Substitutions at the interface between a computed minibinder and a GyrI-like domain-containing protein from Bacteroidales

An isoleucine followed by glycine and aspartate, on a loop, is the most distinctive feature of the target site studied here. It offers a greasy side chain right beside a negative charge. The target is a GyrI-like domain-containing protein from Bacteroidales, and the binder is a minibinder of 92 residues. The structures are models, and every statement about binding rests on computed interface scores, not on experiment.

Target sequence: MRITTVKAKKVMKFTTNATLKDLDKYTGTKPSELYAEAQRCGYQTMEPQIWQYTGPDGKPDTVFKLEIMLPIIGDGNGLKPEGFEIGEAKEFKALQTLHEGPWAELGPVYCKLMKHVADNALQTTGVTREVYIRCDFENQENCITEVMIGLV
Starting binder sequence: MSRRRFSRAERRRVRPKLERQAEELGRYLLEYSGEPLSPEEREEALRELAEQLFEAMVEDYERSGEPLGTVRVEVGGEIYSLHINYERIANQ

Folding the sequences together gives this model.
Amino acid sequence: MRITTVKAKKVMKFTTNATLKDLDKYTGTKPSELYAEAQRCGYQTMEPQIWQYTGPDGKPDTVFKLEIMLPIIGDGNGLKPEGFEIGEAKEFKALQTLHEGPWAELGPVYCKLMKHVADNALQTTGVTREVYIRCDFENQENCITEVMIGLV
Amino acid sequence: MSRRRFSRAERRRVRPKLERQAEELGRYLLEYSGEPLSPEEREEALRELAEQLFEAMVEDYERSGEPLGTVRVEVGGEIYSLHINYERIANQ
Repeated sequence: MRITTVKAKKVMKFTTNATLKDLDKYTGTKPSELYAEAQRCGYQTMEPQIWQYTGPDGKPDTVFKLEIMLPIIGDGNGLKPEGFEIGEAKEFKALQTLHEGPWAELGPVYCKLMKHVADNALQTTGVTREVYIRCDFENQENCITEVMIGLV
Repeated sequence: MSRRRFSRAERRRVRPKLERQAEELGRYLLEYSGEPLSPEEREEALRELAEQLFEAMVEDYERSGEPLGTVRVEVGGEIYSLHINYERIANQ
């Protein structure tokens, strides 16, 4: 794991309030719709999709803000997004690690990151990101997810 | 949805469109990457990037026959994975 700063990037995004226990209910088909909408508006899309969480505490009922962000480049075709918005994934300083394996194993990954934060007296922003480098829904052991804890 | 196959004639017709798309995409991607380049360095980098993108798109398009694909390219030490809609390009 390491401290890094990722640069700002233009995105199309979907924003919702969510809880960990009901995450799929709040997101529905928005991740795939985001790709289609960005293309409809004439943008070039790129991997990976970024999920940014503001305010989670690991408890199933805590309400947090979720931004599902898809990197885009280009000027579009003049159409306005419907149900989504153009925005920016801001410059982001974070404690970062790479997780290879099922998303169900992300809880322990966060625990290790938060232990490192505590051991080194780092100050967090309350913002975290999951960057889905590789998604393999049929064989989740092949997934690659970058987990980032935002730092002051 | 059924896999779409591209004929040899369709592939030949699409190649100049892929070349044009690769140039445009290379320009956007180089700007997005934020590489600090002089005008001469930028022109060279763009020529190299557009060529790499074109070759990657042609290889992907001809090998798979799929209307949608993903190509990867490295710029400034970072790898970018771009979504390519070959069917849309072919119909422009």

The distinctive residue is the target's Ile73, next to Gly74 and Asp75. A second target loop supplies Gln44, Thr45, Met46 and Glu47, a nearby helix adds Tyr35 and Gln39, and Lys7 lies on a further loop. The starting binder meets Ile73 with helix 1, through Tyr28, Leu29 and Tyr32, while Leu25 on the same helix rests on Gln44. Its strand 2 runs along the second loop: Ser81 and His83 pair backbone to backbone with Glu47 and Thr45, and Leu82 sits against Met46. This design is the initial baseline.

The mutant with the substitution tyrosine 28 to valine, on helix 1 of the binder, is predicted to bind better than the baseline. Tyr28 touches the target's Ile73, Gly74 and Asp75 and hydrogen-bonds to Asp75. Val28 keeps only the contact with Ile73. A small apolar side chain probably suits this isoleucine well enough to outweigh the lost hydrogen bond. The mutant becomes the baseline.

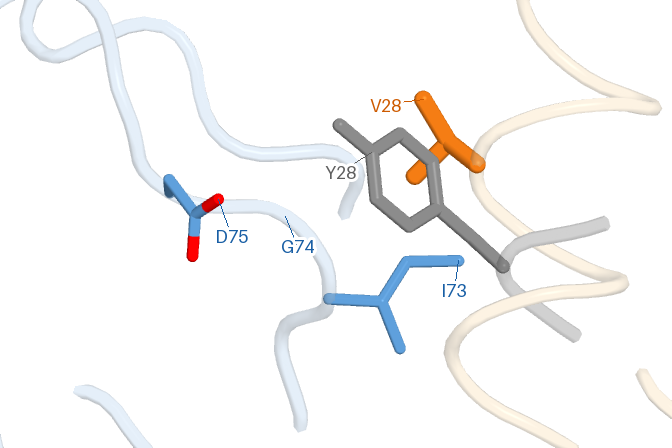
Tyrosine 28 to valine near the target's Ile73, Gly74 and Asp75, with the old side chain in gray, the new one in orange and the target's residues in blue. Dashes in these pictures mark polar contacts in a single prediction; only those that persist from model to model count as bonds in the text.

The next mutant combines tyrosine 32 to valine on helix 1, asparagine 85 to aspartate on strand 2 and arginine 88 to tyrosine on helix 3. Computed binding goes down. Tyr32 touches the target's Met46 and Ile73, whereas Val32 reaches only Ile73. Asn85 has marginal contact with Tyr35 and Gln39, and Arg88 with Gln39; their replacements have no steady contact. Loss of polar groups near Gln39 may contribute, but the three substitutions are not separated. The baseline stays as it is.

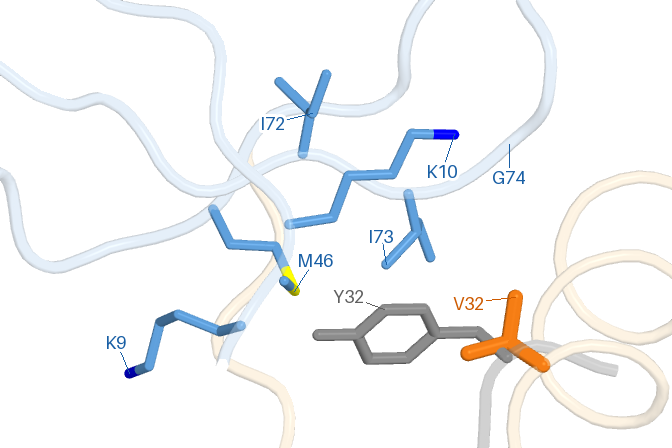
Tyrosine 32 to valine, with the target's Lys9, Lys10, Met46, Ile72, Ile73 and Gly74.

Another triple mutant carries tyrosine 32 to aspartate on helix 1, with serine 81 to alanine and histidine 83 to asparagine on strand 2. Predicted binding is improved. Asp32 gives up Met46 and keeps Ile73. Ala81 retains both the backbone pairing and the side-chain contact with Glu47. Asn83 keeps the backbone hydrogen bonds to Gln44 and Thr45; its side chain no longer touches Tyr35, but it hydrogen-bonds to Glu47 as well as Thr45. A compact, polar asparagine plausibly suits these polar neighbors, although the gain cannot be assigned to any one change. All three substitutions are carried forward.

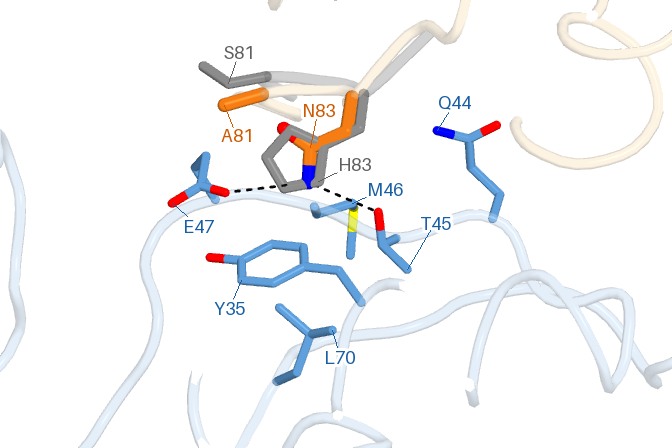
Histidine 83 to asparagine and serine 81 to alanine, with the target's Tyr35, Gln44, Thr45, Met46, Glu47 and Leu70.

Phenylalanine 6 to leucine, in a loop, is paired with threonine 70 to isoleucine on strand 1. The pair is predicted to be advantageous. Residue 6 has no steady contact with the target in either form. Thr70 only grazes the target's Glu47, while Ile70 makes firm contact with it. Asn83, itself unchanged, regains contact with Tyr35 and adds a side-chain hydrogen bond to the backbone of Met46. The larger apolar side chain at position 70 is the likelier source of the gain, but the two substitutions are not tested apart. This mutant is the new baseline.

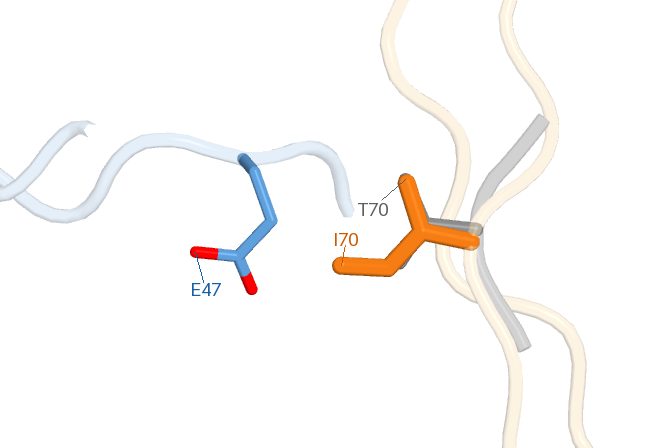
Threonine 70 to isoleucine beside the target's Glu47.

A further mutant has aspartate 32 to tyrosine on helix 1, asparagine 83 to histidine on strand 2 and asparagine 91 to glutamate on helix 3. Predicted binding is reduced. Tyr32 touches Met46 in addition to Ile73, so contact is gained there. His83 keeps most of asparagine's contacts but not the hydrogen bond to the backbone of Met46, and the binder's Leu82 loses its contact with Gln44. Residue 91 has no steady contact before or after. The missing hydrogen bond may explain part of the drop, though the changes come together. The baseline is retained.

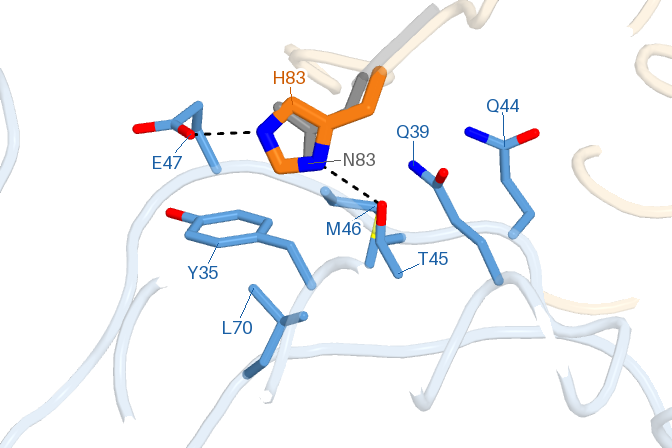
Asparagine 83 to histidine, with the target's Tyr35, Gln39, Gln44, Thr45, Met46, Glu47 and Leu70.

Asparagine 83 to lysine, on strand 2, is tested alone. It is predicted to be strongly damaging. Lys83 keeps the backbone hydrogen bonds to Gln44 and Thr45 and the contact with Tyr35, and it forms a salt bridge with Glu47. It loses the side-chain hydrogen bonds to Thr45, Glu47 and the backbone of Met46, along with the close contacts to those three residues. The binder's Asn85 gains a hydrogen bond to Gln39. One salt bridge apparently does not repay what the smaller, neutral asparagine provides. The baseline keeps Asn83.

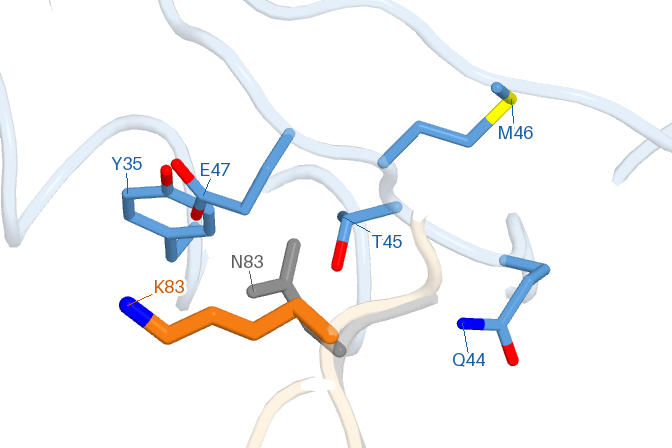
Asparagine 83 to lysine, with the target's Tyr35, Gln44, Thr45, Met46 and Glu47.

The following mutant joins leucine 29 to methionine on helix 1, leucine 82 to histidine on strand 2 and arginine 88 to proline on helix 3. Computed binding falls sharply, and the model no longer places the binder reliably on the target. In the baseline, Leu29 touches Ile73, Leu82 touches Gln44 and Met46, and Arg88 hydrogen-bonds to Gln39. Putting a polar histidine where leucine meets Met46 is a probable contributor, but the individual effects remain unresolved. None of the three is kept.

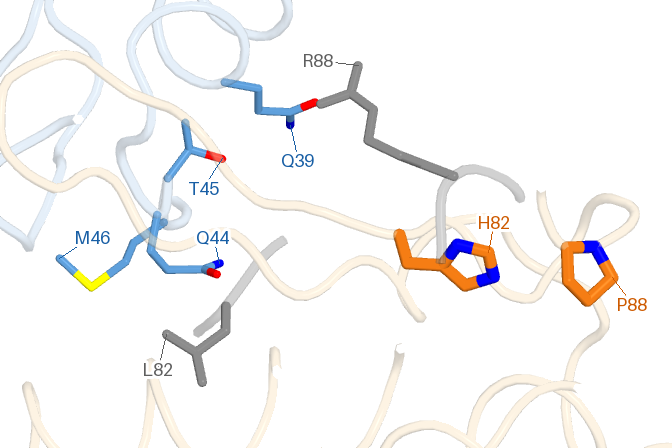
Leucine 82 to histidine and arginine 88 to proline, laid onto the earlier design's position, with the target's Gln39, Gln44, Thr45 and Met46.

Valine 28 to threonine on helix 1, alanine 81 to threonine on strand 2 and arginine 88 to histidine on helix 3 make up another mutant. Together they are predicted to be severely damaging. Thr28 still touches Ile73, and Thr81 preserves every contact of Ala81 with Glu47. His88, however, lacks arginine's hydrogen bond to Gln39. Elsewhere, Ile70 loses Glu47, Leu82 loses Gln44 and Asn83 loses Tyr35. The loss at position 88 is the clearest direct change, but it cannot be given sole blame. The baseline is unchanged.

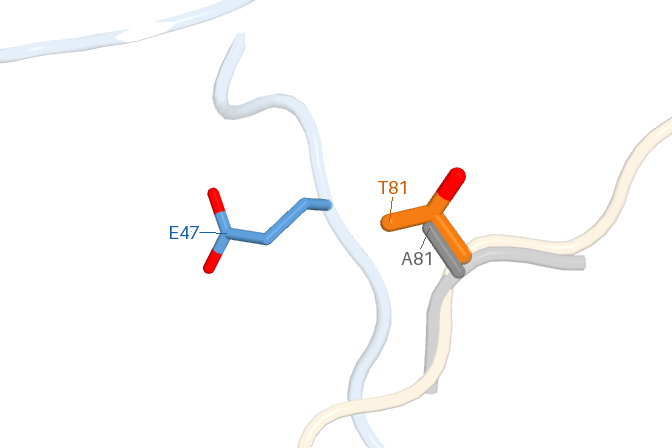
Alanine 81 to threonine beside the target's Glu47.

Valine 28 to isoleucine, on helix 1, leaves predicted binding essentially unchanged. Both side chains touch Ile73, and Asn85 gains a hydrogen bond to Gln39. The two residues are both apolar and branched, which probably makes them interchangeable here. Val28 remains in the baseline.

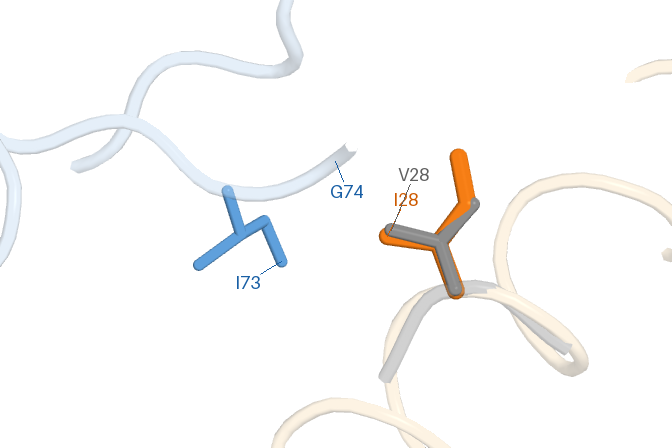
Valine 28 to isoleucine, with the target's Ile73 and Gly74.

The same valine 28 to isoleucine is then combined with aspartate 60 to glutamine on helix 2 and alanine 90 to methionine on helix 3. This mutant, too, is predicted to be tolerated, with no clear gain or loss. Ile28 again touches Ile73, while residues 60 and 90 have no steady contact with the target in either form. Their distance from the interface fits the flat result. The baseline is not replaced.

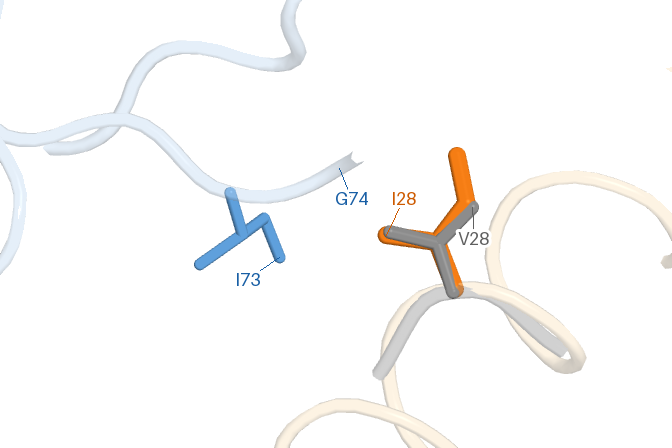
Valine 28 to isoleucine in the triple mutant, with the target's Ile73 and Gly74.

Three neighbors on strand 2 change together in the next mutant: glutamate 78 to histidine, alanine 81 to histidine and leucine 82 to glutamate. Predicted binding drops steeply, with no dependable placement on the target. The baseline's Glu78 forms a salt bridge with Lys7, Ala81 pairs with and touches Glu47, and Leu82 covers Gln44 and Met46. Removing a negative charge opposite lysine and adding one beside methionine are both unfavorable on simple grounds, though their shares are unknown. The strand stays as it was.

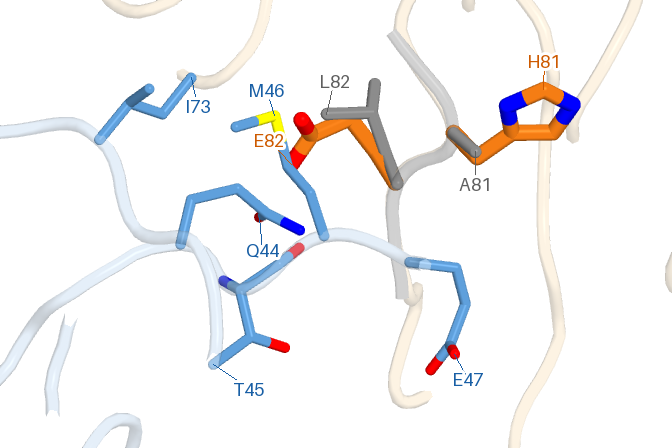
Alanine 81 to histidine and leucine 82 to glutamate, laid onto the earlier design's position, with the target's Gln44, Thr45, Met46, Glu47 and Ile73.

Arginine 20 to lysine, on helix 1, makes no appreciable difference to computed binding. Neither side chain has steady contact with the target, and the positive charge is conserved, so a neutral result is unsurprising. The baseline keeps Arg20.

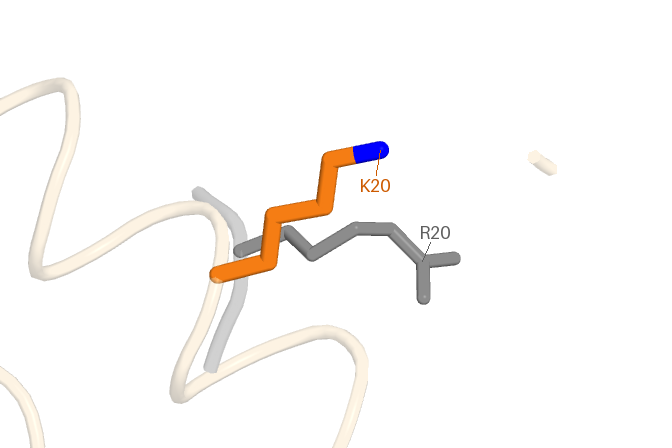
Arginine 20 to lysine, with no target residue close enough to be drawn.

Leucine 29 to asparagine on helix 1 is combined with leucine 82 to glutamate on strand 2. The double mutant is predicted to be highly damaging, and its position on the target becomes uncertain. Leu29 touches Ile73 and Leu82 touches Gln44 and Met46 in the baseline. Both substitutions put polar groups at apolar contacts, a likely reason for the loss, but their effects are not isolated. Both leucines are retained.

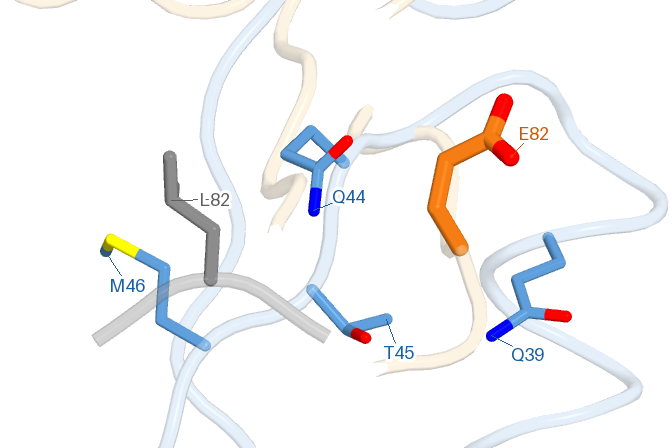
Leucine 82 to glutamate, laid onto the earlier design's position, with the target's Gln39, Gln44, Thr45 and Met46.

On helix 1, valine 28 to asparagine accompanies aspartate 32 to phenylalanine. Computed binding goes down. Asn28 barely meets Ile73, whereas Phe32 touches both Ile73 and Met46. Asn85 gains a hydrogen bond to Gln39, but Leu29 loses Ile73 and Ala81 loses its side-chain contact with Glu47. Polar asparagine is probably a poor partner for Ile73; the contribution of Phe32 is unclear. The baseline holds.

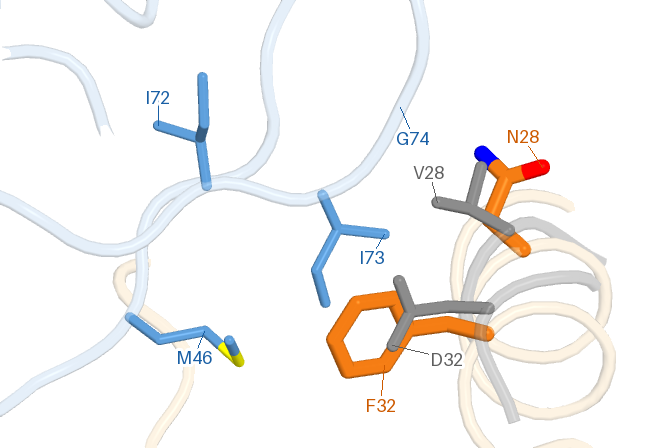
Aspartate 32 to phenylalanine and valine 28 to asparagine, with the target's Met46, Ile72, Ile73 and Gly74.

Isoleucine 84 to glutamine, a lone substitution on strand 2, is predicted to be severely damaging. The model loses any reliable placement of the binder. Ile84 has only marginal contact with Gln44, so its contacts do not explain so large an effect. The baseline keeps Ile84.

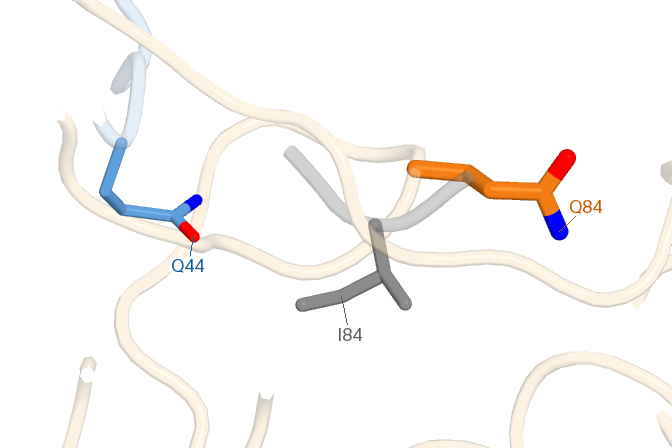
Isoleucine 84 to glutamine, laid onto the earlier design's position, with the target's Gln44.

Leucine 82 to phenylalanine, also on strand 2 and also alone, reduces predicted binding. Phe82 keeps Gln44 and Met46 and adds Ile73, yet the binder's Tyr80 loses its contact with Met46. The bulkier aromatic ring may disturb its neighbor. Leu82 is retained.

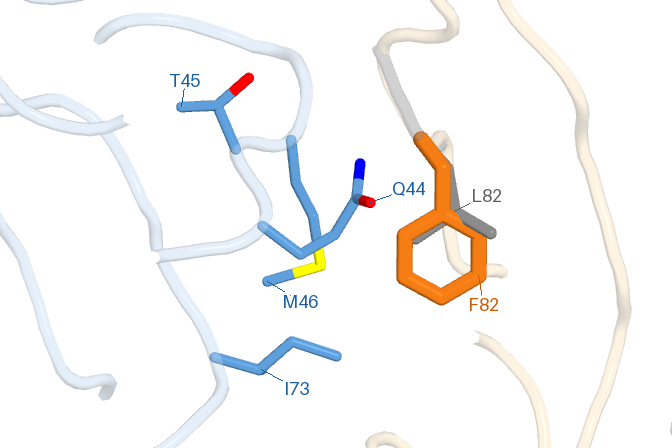
Leucine 82 to phenylalanine, with the target's Gln44, Thr45, Met46 and Ile73.

The overall best design is therefore the mutant that introduced Leu6 and Ile70, which also carries Val28, Asp32, Ala81 and Asn83. Its predicted binding is far better than that of the starting design.

Final binder sequence: MSRRRLSRAERRRVRPKLERQAEELGRVLLEDSGEPLSPEEREEALRELAEQLFEAMVEDYERSGEPLGIVRVEVGGEIYALNINYERIANQ

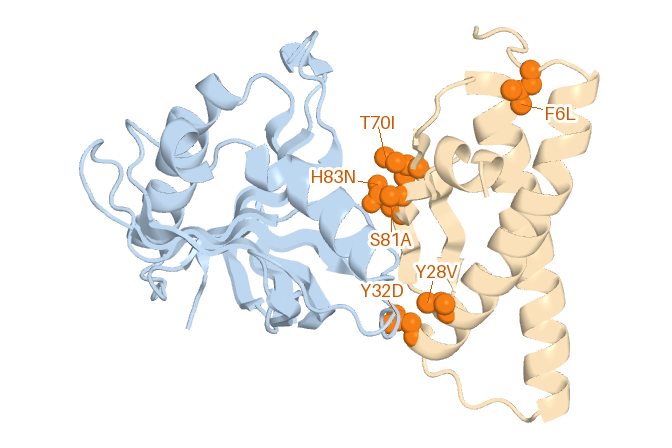
The whole final complex, with the target in pale blue, the binder in pale orange and the side chains that differ from the start as orange spheres.

The predictions favor a binder that sets a small apolar face against Ile73. Valine and isoleucine serve equally at position 28, while threonine and asparagine appear only in weaker combinations. Leu29 also touches Ile73, and both mutants that replace it fare badly, though always with Leu82 changed too. Asp32 accompanies the better designs, but its own effect is never isolated; its closeness to Ile73 does not explain a preference for a charge.

Along the second loop, position 82 calls for leucine: phenylalanine alone is worse, and histidine or glutamate occurs only in much weaker combinations. Position 83 favors compact, polar asparagine over lysine, and probably over histidine. Position 84 needs its isoleucine rather than glutamine, for reasons the contacts leave open. Ala81 and Ile70 look suitable beside Glu47, with less certainty because their gains come in combinations.

At the edges, Glu78 matches Lys7 in charge and Arg88 hydrogen-bonds to Gln39; keeping both is prudent, although neither is tested alone. The binder's Glu31 lies near Asp75, a like charge that remains a possible weakness. The main things to avoid are polar or charged replacements at the apolar contacts, and added bulk or charge that costs established contacts elsewhere.